Fitting a nanobody to a bacterial tRNA methyltransferase

A site that mixes hydrophobic side chains, exposed loop backbone and charges of both signs poses a chemical problem: a binder must cover the greasy parts without leaving buried polar groups unpaired. Here the site belonged to a putative bacterial tRNA (cytidine(34)-2'-O)-methyltransferase, and the binder was a nanobody. All structures and effects were predicted, and none was measured.

Target sequence: MTINVVLYQPEIPANTGNIARTCAATDTKLHLIRPLGFSTDDKMLRRAGLDYWQYVDITYYDSIEAFFEQTDGTYYLLTKFGSKTHTSQDFTDTNENHYFIFGKETTGLPGWVKDKYENTALRIPMNDNVRALNLSNTAAILIYEALRQQNYPGLS

Starting nanobody: QVQLQESGGGLVQAGGSLRLSCAASGTTYSIDYMGWYRQAPGKERELVASISIDGGPFYADSVKGRFTISRDNAKNTVYLQMNSLKPEDTAVYYCAVFIPKRDGLYEYDLYWGQGTQVTVSS

Co-folded model of the target and the binder:
């Protein structure tokens, strides 16, 4: 399918592990941009088990520039103040690659990335009872909104 | 202001044990993740262990089975029990805490302790 999750220099192992599990369950492609704040090849993958690993399509990149050079499609940022709600964006085109880009848990995305893709920055509506959502929950919300719009291709 | 108070470092012989502690104060928000990092001379700072507010731990391969991380949420304190210490464990150990960022969707402010020296002699 055409749904892709991109993690820029993730720092918290539990977030990346939970996102990988969701990707495995949904045939979502996972893109990891180095450096990671933890070792990935021994821990997360072994803890997720061989069952999850065989179903996750993971690609690593040495920089976000390399990611953009090696991919083509529509790129969406998920931020607190994105100009569009996640449901207002059209993800129905199954011939287009849709990339949901998430920044570091501490510093987010580089400024030039935020500036360039401002027009496709999305937000998830929320009240102000909490400061933030967990990164893995925000990724799951986006994945399933895109799947909902595509009528869950290949899923039951 | 968030402040981190570290204690428990020192000099120990190989095979020995130390217990590090780090108490966080100056925040009314939950501390979603707490952890310990270390930096040996000439090397990059690396994650040793972290623990979520729900108690789920993560350990680097080099310390798994020898170190135990725990937290006391009522005291906002994280502990690192270091057993079977090796000379390779010699480093400055830094406490780190992740507190939800005010203007972020999923981002955290990261705060560091001043570091405590752990030296393991042969």
């Amino acid at each position: 399918m055409t749904i892709n999750v991109v993690l820029y220099q993730p720092e918290i192992p539990a977030n990346t592990g939970n996102i990988a599990r969701t990707c495995a369950a949904t045939d979502t492609k996972l893109h990891l941009i180095r450096p990671l704040g933890f070792s990935t090849d021994d821990k997360m993958l072994r803890r997720a088990g061989l069952d999850y690993w065989q179903y996750v399509d993971i690609t690593y990149y040495d920089s976000i520039e390399a990611f953009f050079e090696q991919t083509d499609g529509t790129y969406y940022l998920l931020t607190k103040f994105g100009s569009k709600t996640h449901t207002s964006q059209d993800f129905t085109d199954t011939n287009e690659n849709h990339y949901f880009i998430f920044g570091k848990e501490t510093t987010g995305l580089p400024g030039w990335v935020k500036d360039k893709y401002e027009n496709t920055a999305l937000r998830i509506p929320m009240n102000d009872n909490v400061r933030a959502l967990n990164l893995s929950n925000t990724a799951a919300i986006l994945i399933y909104e895109a799947l909902r719009q595509q009528n869950y291709p290949g899923l039951s | 202001q968030v402040q981190l108070q570290e204690s428990g470092g020192g000099l120990v012989q190989a095979g020995g044990s130390l217990r590090l502690s780090c108490a966080a104060s100056g925040t009314t928000y939950s501390i979603d993740y707490m952890g310990w990092y270390r930096q040996a001379p000439g090397k990059e700072r690396e994650l040793v262990a972290s623990i979520s507010i729900d108690g789920g731990p993560f350990y680097a391969d080099s310390v798994k089975g020898r170190f135990t991380i725990s937290r006391d949420n009522a005291k906002n304190t994280v502990y690192l029990q270091m057993n079977s210490l090796k000379p390779e464990d010699t480093a400055v150990y830094y406490c780190a805490v992740f507190i939800p960022k005010r203007d972020g969707l999923y981002e955290y402010d990261l705060y560091w302790g001043q570091g405590t020296q752990v030296t393991v002699s042969s």

Numbering ran sequentially along each chain, not by an antibody scheme. Residues belong to the binder unless marked as the target's. Each step altered the running best, and its changes were carried forward only where stated.

1. In this binder, Y108K in CDR3 sharply reduced predicted binding. The tyrosine had rested against target I12 and E105, with a backbone hydrogen bond to the latter. The lysine variant could not be placed reliably, perhaps because a charge was unwelcome beside the isoleucine.

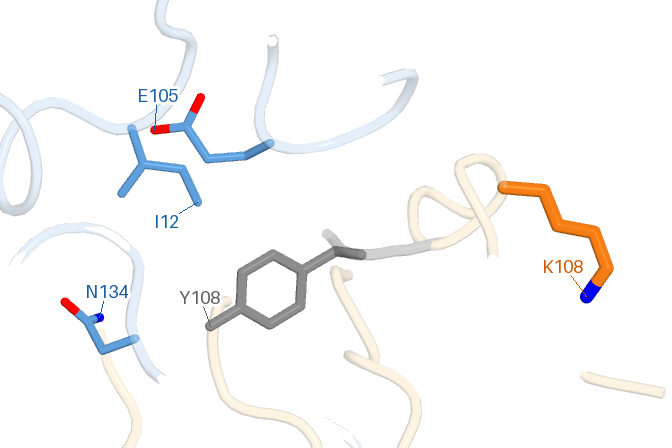
Y108K laid onto the earlier pose, with the old side chain gray, the new one orange, and target I12, E105 and N134 blue. Each close-up shows one of several predicted models, with close polar atoms joined by dashes; the text goes by what most predictions agree on, which may be fewer bonds.

2. Against the running best, the Y108E variant was predicted to bind far more weakly. It too lacked a dependable binding position. The failure of both signs suggested that charge itself was costly here.

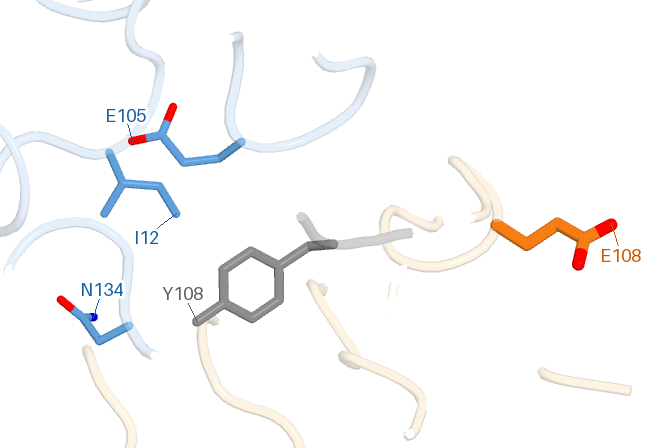
Y108E laid onto the earlier pose, with target I12, E105 and N134.

3. The model said R102I in CDR3 left the interface about as strong. Arginine had made a backbone hydrogen bond to target K80 but sat near the similarly charged target R131. Isoleucine lost the bond and replaced the repulsion with packing, effects that may have cancelled.

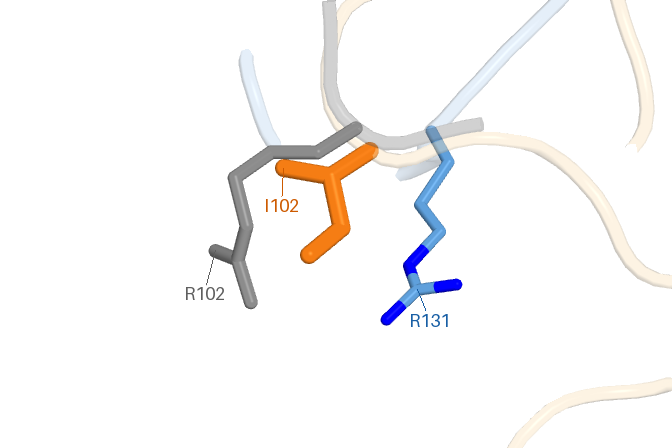
R102I beside target R131.

4. In this binder, L110R in CDR3 boosted predicted binding. Arginine kept leucine's contact with target T106 and added a salt bridge to target E11. Its long hydrocarbon stem and charged tip apparently served both neighbours. The change was carried forward.

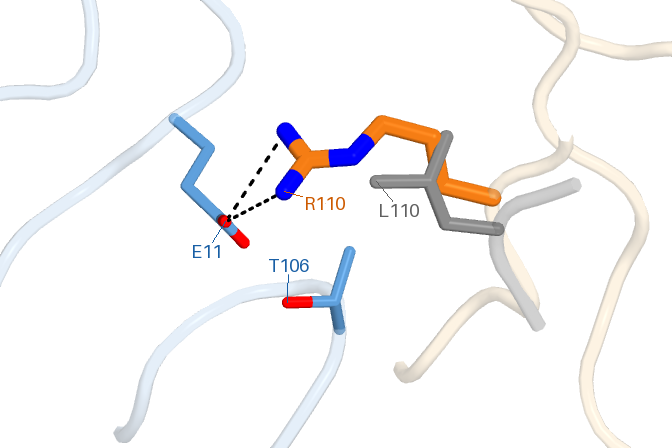
L110R with target E11 and T106.

5. Compared with the running best, the R110Y variant was expected to bind much more weakly. Tyrosine touched target E11 and T106 but could not form the salt bridge, which suggested that charge pairing mattered more than contact alone.

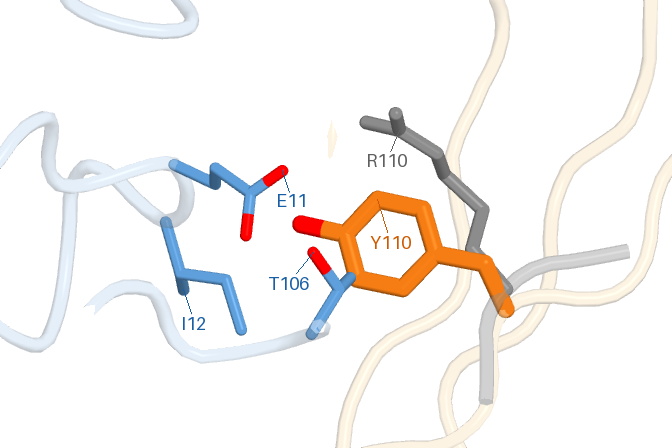
R110Y with target E11, I12 and T106.

6. The model said G104S and Y108Q, both in CDR3, together strengthened the interface. Serine, like glycine, only grazed the target. Glutamine gave up contact with target I12 but lay against target E105 and kept that backbone bond, without the charge of lysine or glutamate. Nearby, D103 gained contact with target F81, and L105 with target I124. Both changes were kept, though neither could be credited alone.

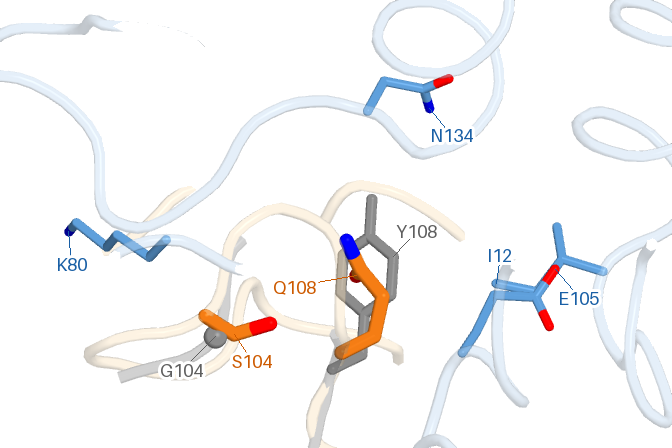
G104S and Y108Q with target I12, K80, E105 and N134.

7. In this binder, P100I with L105W in CDR3 greatly reduced predicted binding. Proline had made a backbone hydrogen bond to target R131, while leucine nestled among target L78, T79, K80, I124, L133 and T138. No trustworthy complex emerged. Tryptophan may have been too bulky, or losing proline may have loosened the loop.

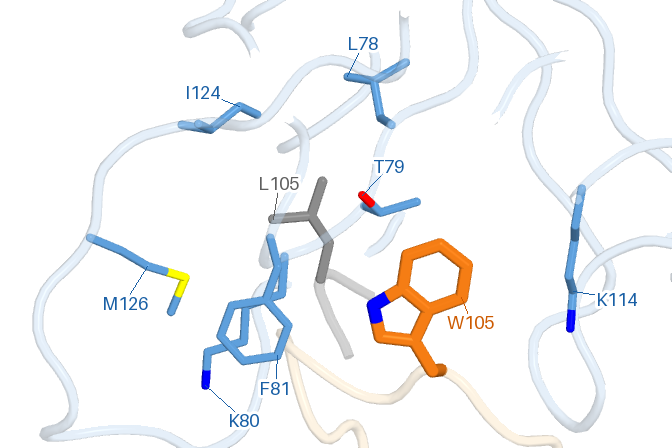
L105W laid onto the earlier pose, near target L78, T79, K80 and I124.

8. Against the running best, the CDR1 variant Y33R was predicted to bind far more weakly. Tyrosine had covered target I12 and hydrogen-bonded to target N15 and N134. The variant could not be positioned with confidence; a flexible cation probably made a poor substitute for a ring with a polar tip.

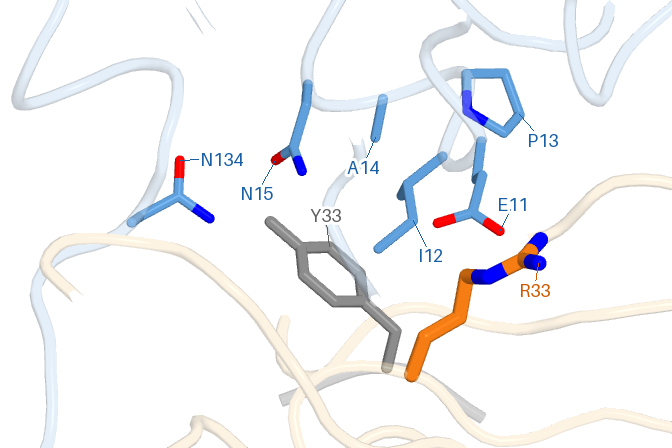
Y33R with target I12, N15 and N134.

9. The model said Y33S with Y106D severely weakened the interface. Serine still touched target I12 but lost the bonds to the target asparagines. In CDR3, aspartate kept a hydrogen bond to the backbone of target G103 but lost the ring's hydrophobic contacts with target F102 and L135. Either loss could have been responsible.

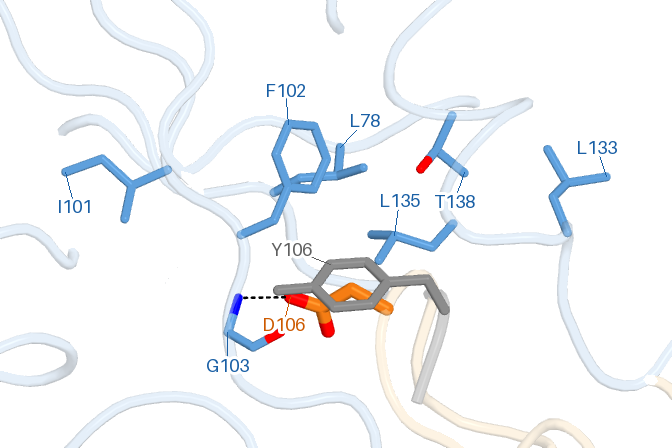
Y106D with target F102, G103 and L135.

10. In this binder, E107G with R110L in CDR3 reduced predicted binding. Glycine gave up most of glutamate's contact with target E105, and leucine removed the salt bridge to target E11. Undoing step 4 plausibly contributed, leaving glycine's own effect unknown.

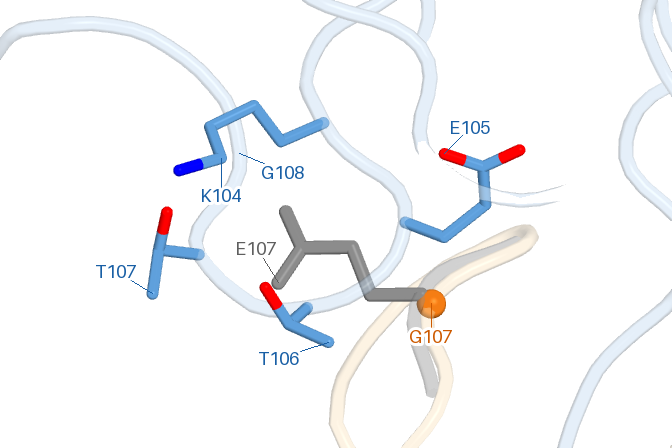
E107G with target K104, E105 and T106.

11. Set against the running best, the CDR3 variant D103S had weaker computed binding. Aspartate had leaned on target F81, whereas the shorter serine scarcely reached it, so lost packing was the likely cost.

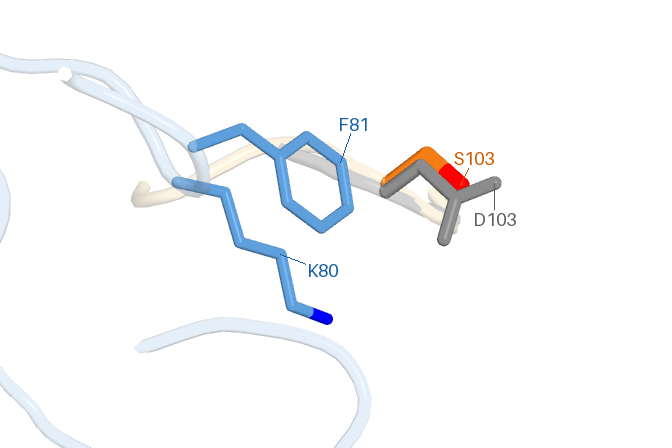
D103S with target K80 and F81.

12. The model said Y33I weakened the interface. Isoleucine preserved contact with target I12 but had no hydroxyl for target N15 and N134. Hydrophobic contact seemed to do only part of tyrosine's job.

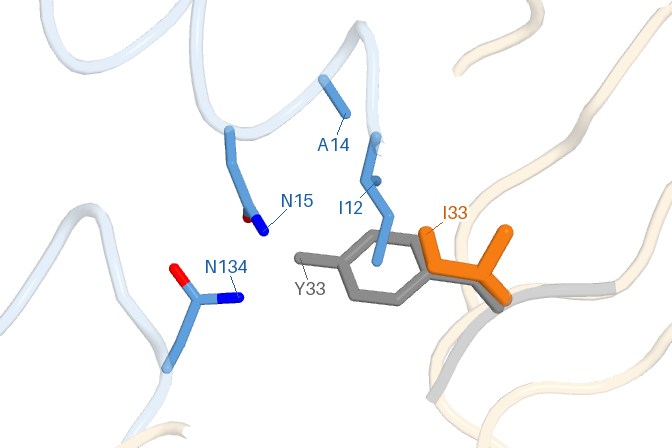
Y33I with target I12, A14, N15 and N134.

13. In this binder, Y29R in CDR1 reduced predicted binding. Both residues lay against target R131, but arginine brought a positive charge alongside it, probably causing repulsion. L105 also lost contact with target I124.

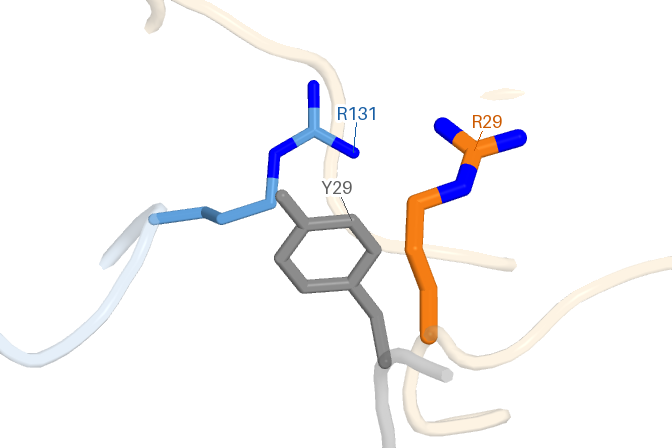
Y29R beside target R131.

14. Compared with the running best, the CDR2 variant S50R was expected to bind much more weakly. Serine had only brushed target P13, and the variant had no reliable placement, so contacts did not explain the drop. There may have been no room for arginine.

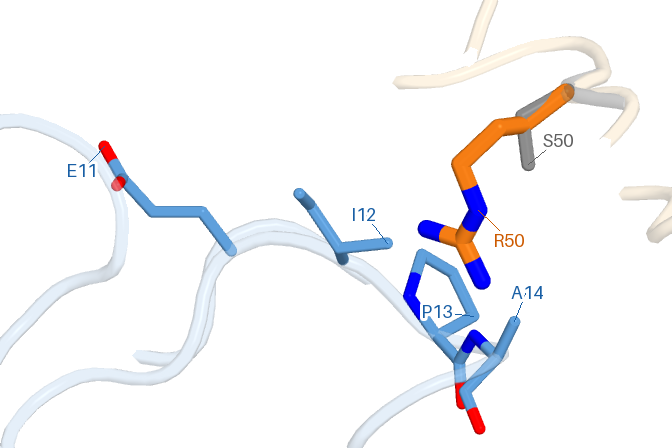
S50R laid onto the earlier pose, with target E11, I12, P13 and A14.

15. The model said D103H with L105F weakened the interface. Histidine lost the contact with target F81. Phenylalanine kept the backbone bond to target L133 and reached target R123 and M126, but no longer packed against target L133 or T138. Either the lost contact or the shifted fit could have hurt.

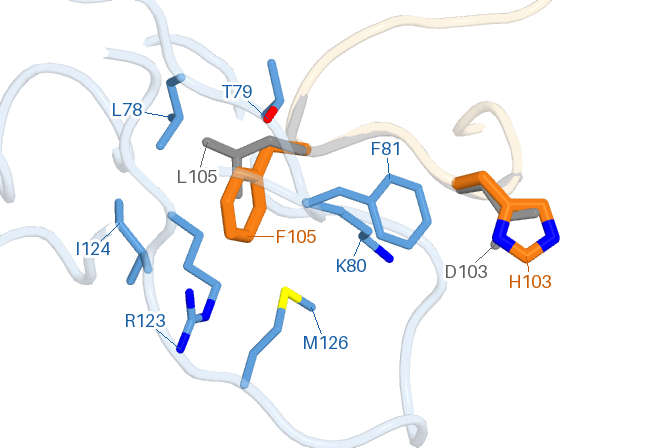
D103H and L105F with target L78, F81, R123, I124 and M126.

16. In this binder, F98I in CDR3 sharply reduced predicted binding. The ring had spanned target I12 and T106, and without it no convincing complex was found. Isoleucine is also hydrophobic, so reach and flat shape probably mattered.

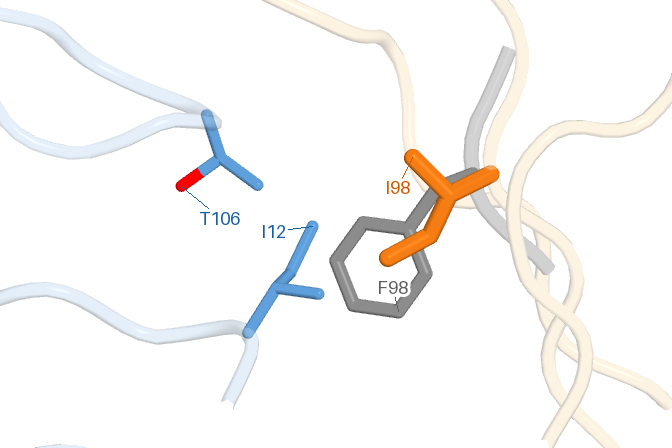
F98I with target I12 and T106.

17. Against the running best, the E107H variant was predicted to bind more tightly. Glutamate had rested on target E105, another acid. Histidine instead hydrogen-bonded to the backbone of target K104 and E105. These bonds and the removal of a negative charge apparently outweighed the loss of K101's bond to the backbone of target T106. The change was kept.

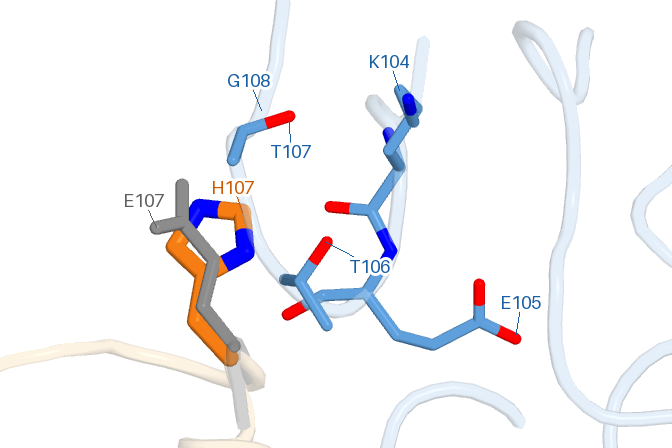
E107H with target K104, E105 and T106.

18. The model said Y33R, tried on the updated running best, again severely weakened the interface. Tyrosine had been touching target I12 and A14 while bonding to target N15 and N134. As in step 8, the variant could not be placed reliably, suggesting that the gain in CDR3 could not compensate.

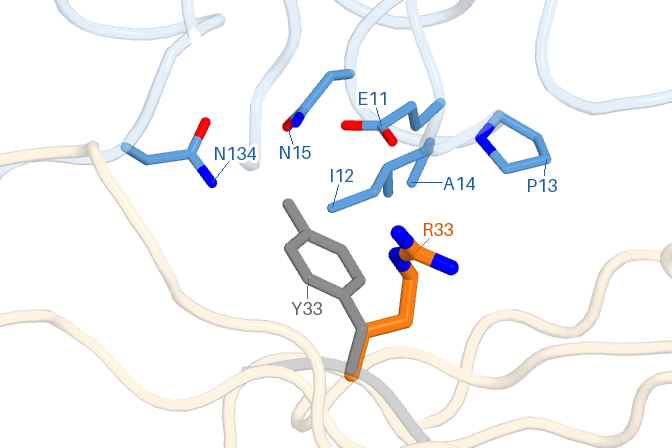
Y33R laid onto the earlier pose, with target I12, A14, N15 and N134.

The overall best design carried G104S, E107H, Y108Q and L110R, all in CDR3. It was predicted to bind far better than the starting nanobody, with a confidently modelled interface.

Final nanobody: QVQLQESGGGLVQAGGSLRLSCAASGTTYSIDYMGWYRQAPGKERELVASISIDGGPFYADSVKGRFTISRDNAKNTVYLQMNSLKPEDTAVYYCAVFIPKRDSLYHQDRYWGQGTQVTVSS

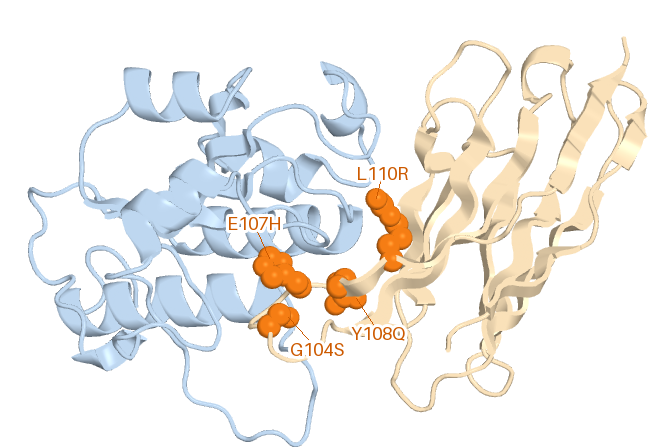
The final complex, with the target pale blue, the binder pale orange, and side chains that differ from the start as orange spheres.

For this target, the predictions favored a CDR3 that paired with exposed backbone: L105 with target L133, Y106 with target G103, and H107 and Q108 with the target loop around E105. They favored histidine over glutamate at binder position 107, an uncharged side chain at 108, and arginine at 110 to meet target E11.

They also favored rings beside target I12, supplied by F98 and Y33, with the tyrosine also bonding to target N15 and N134. Y29 against target R131 and D103 against target F81 were worth retaining. Leucine at 105 and tyrosine at 106 appeared to suit their hydrophobic surroundings, although they were replaced only in paired changes. The predictions disfavored arginine at binder positions 29, 33 and 50, either charge at 108, and replacements that kept packing while giving up the polar bonds at 33 or 110.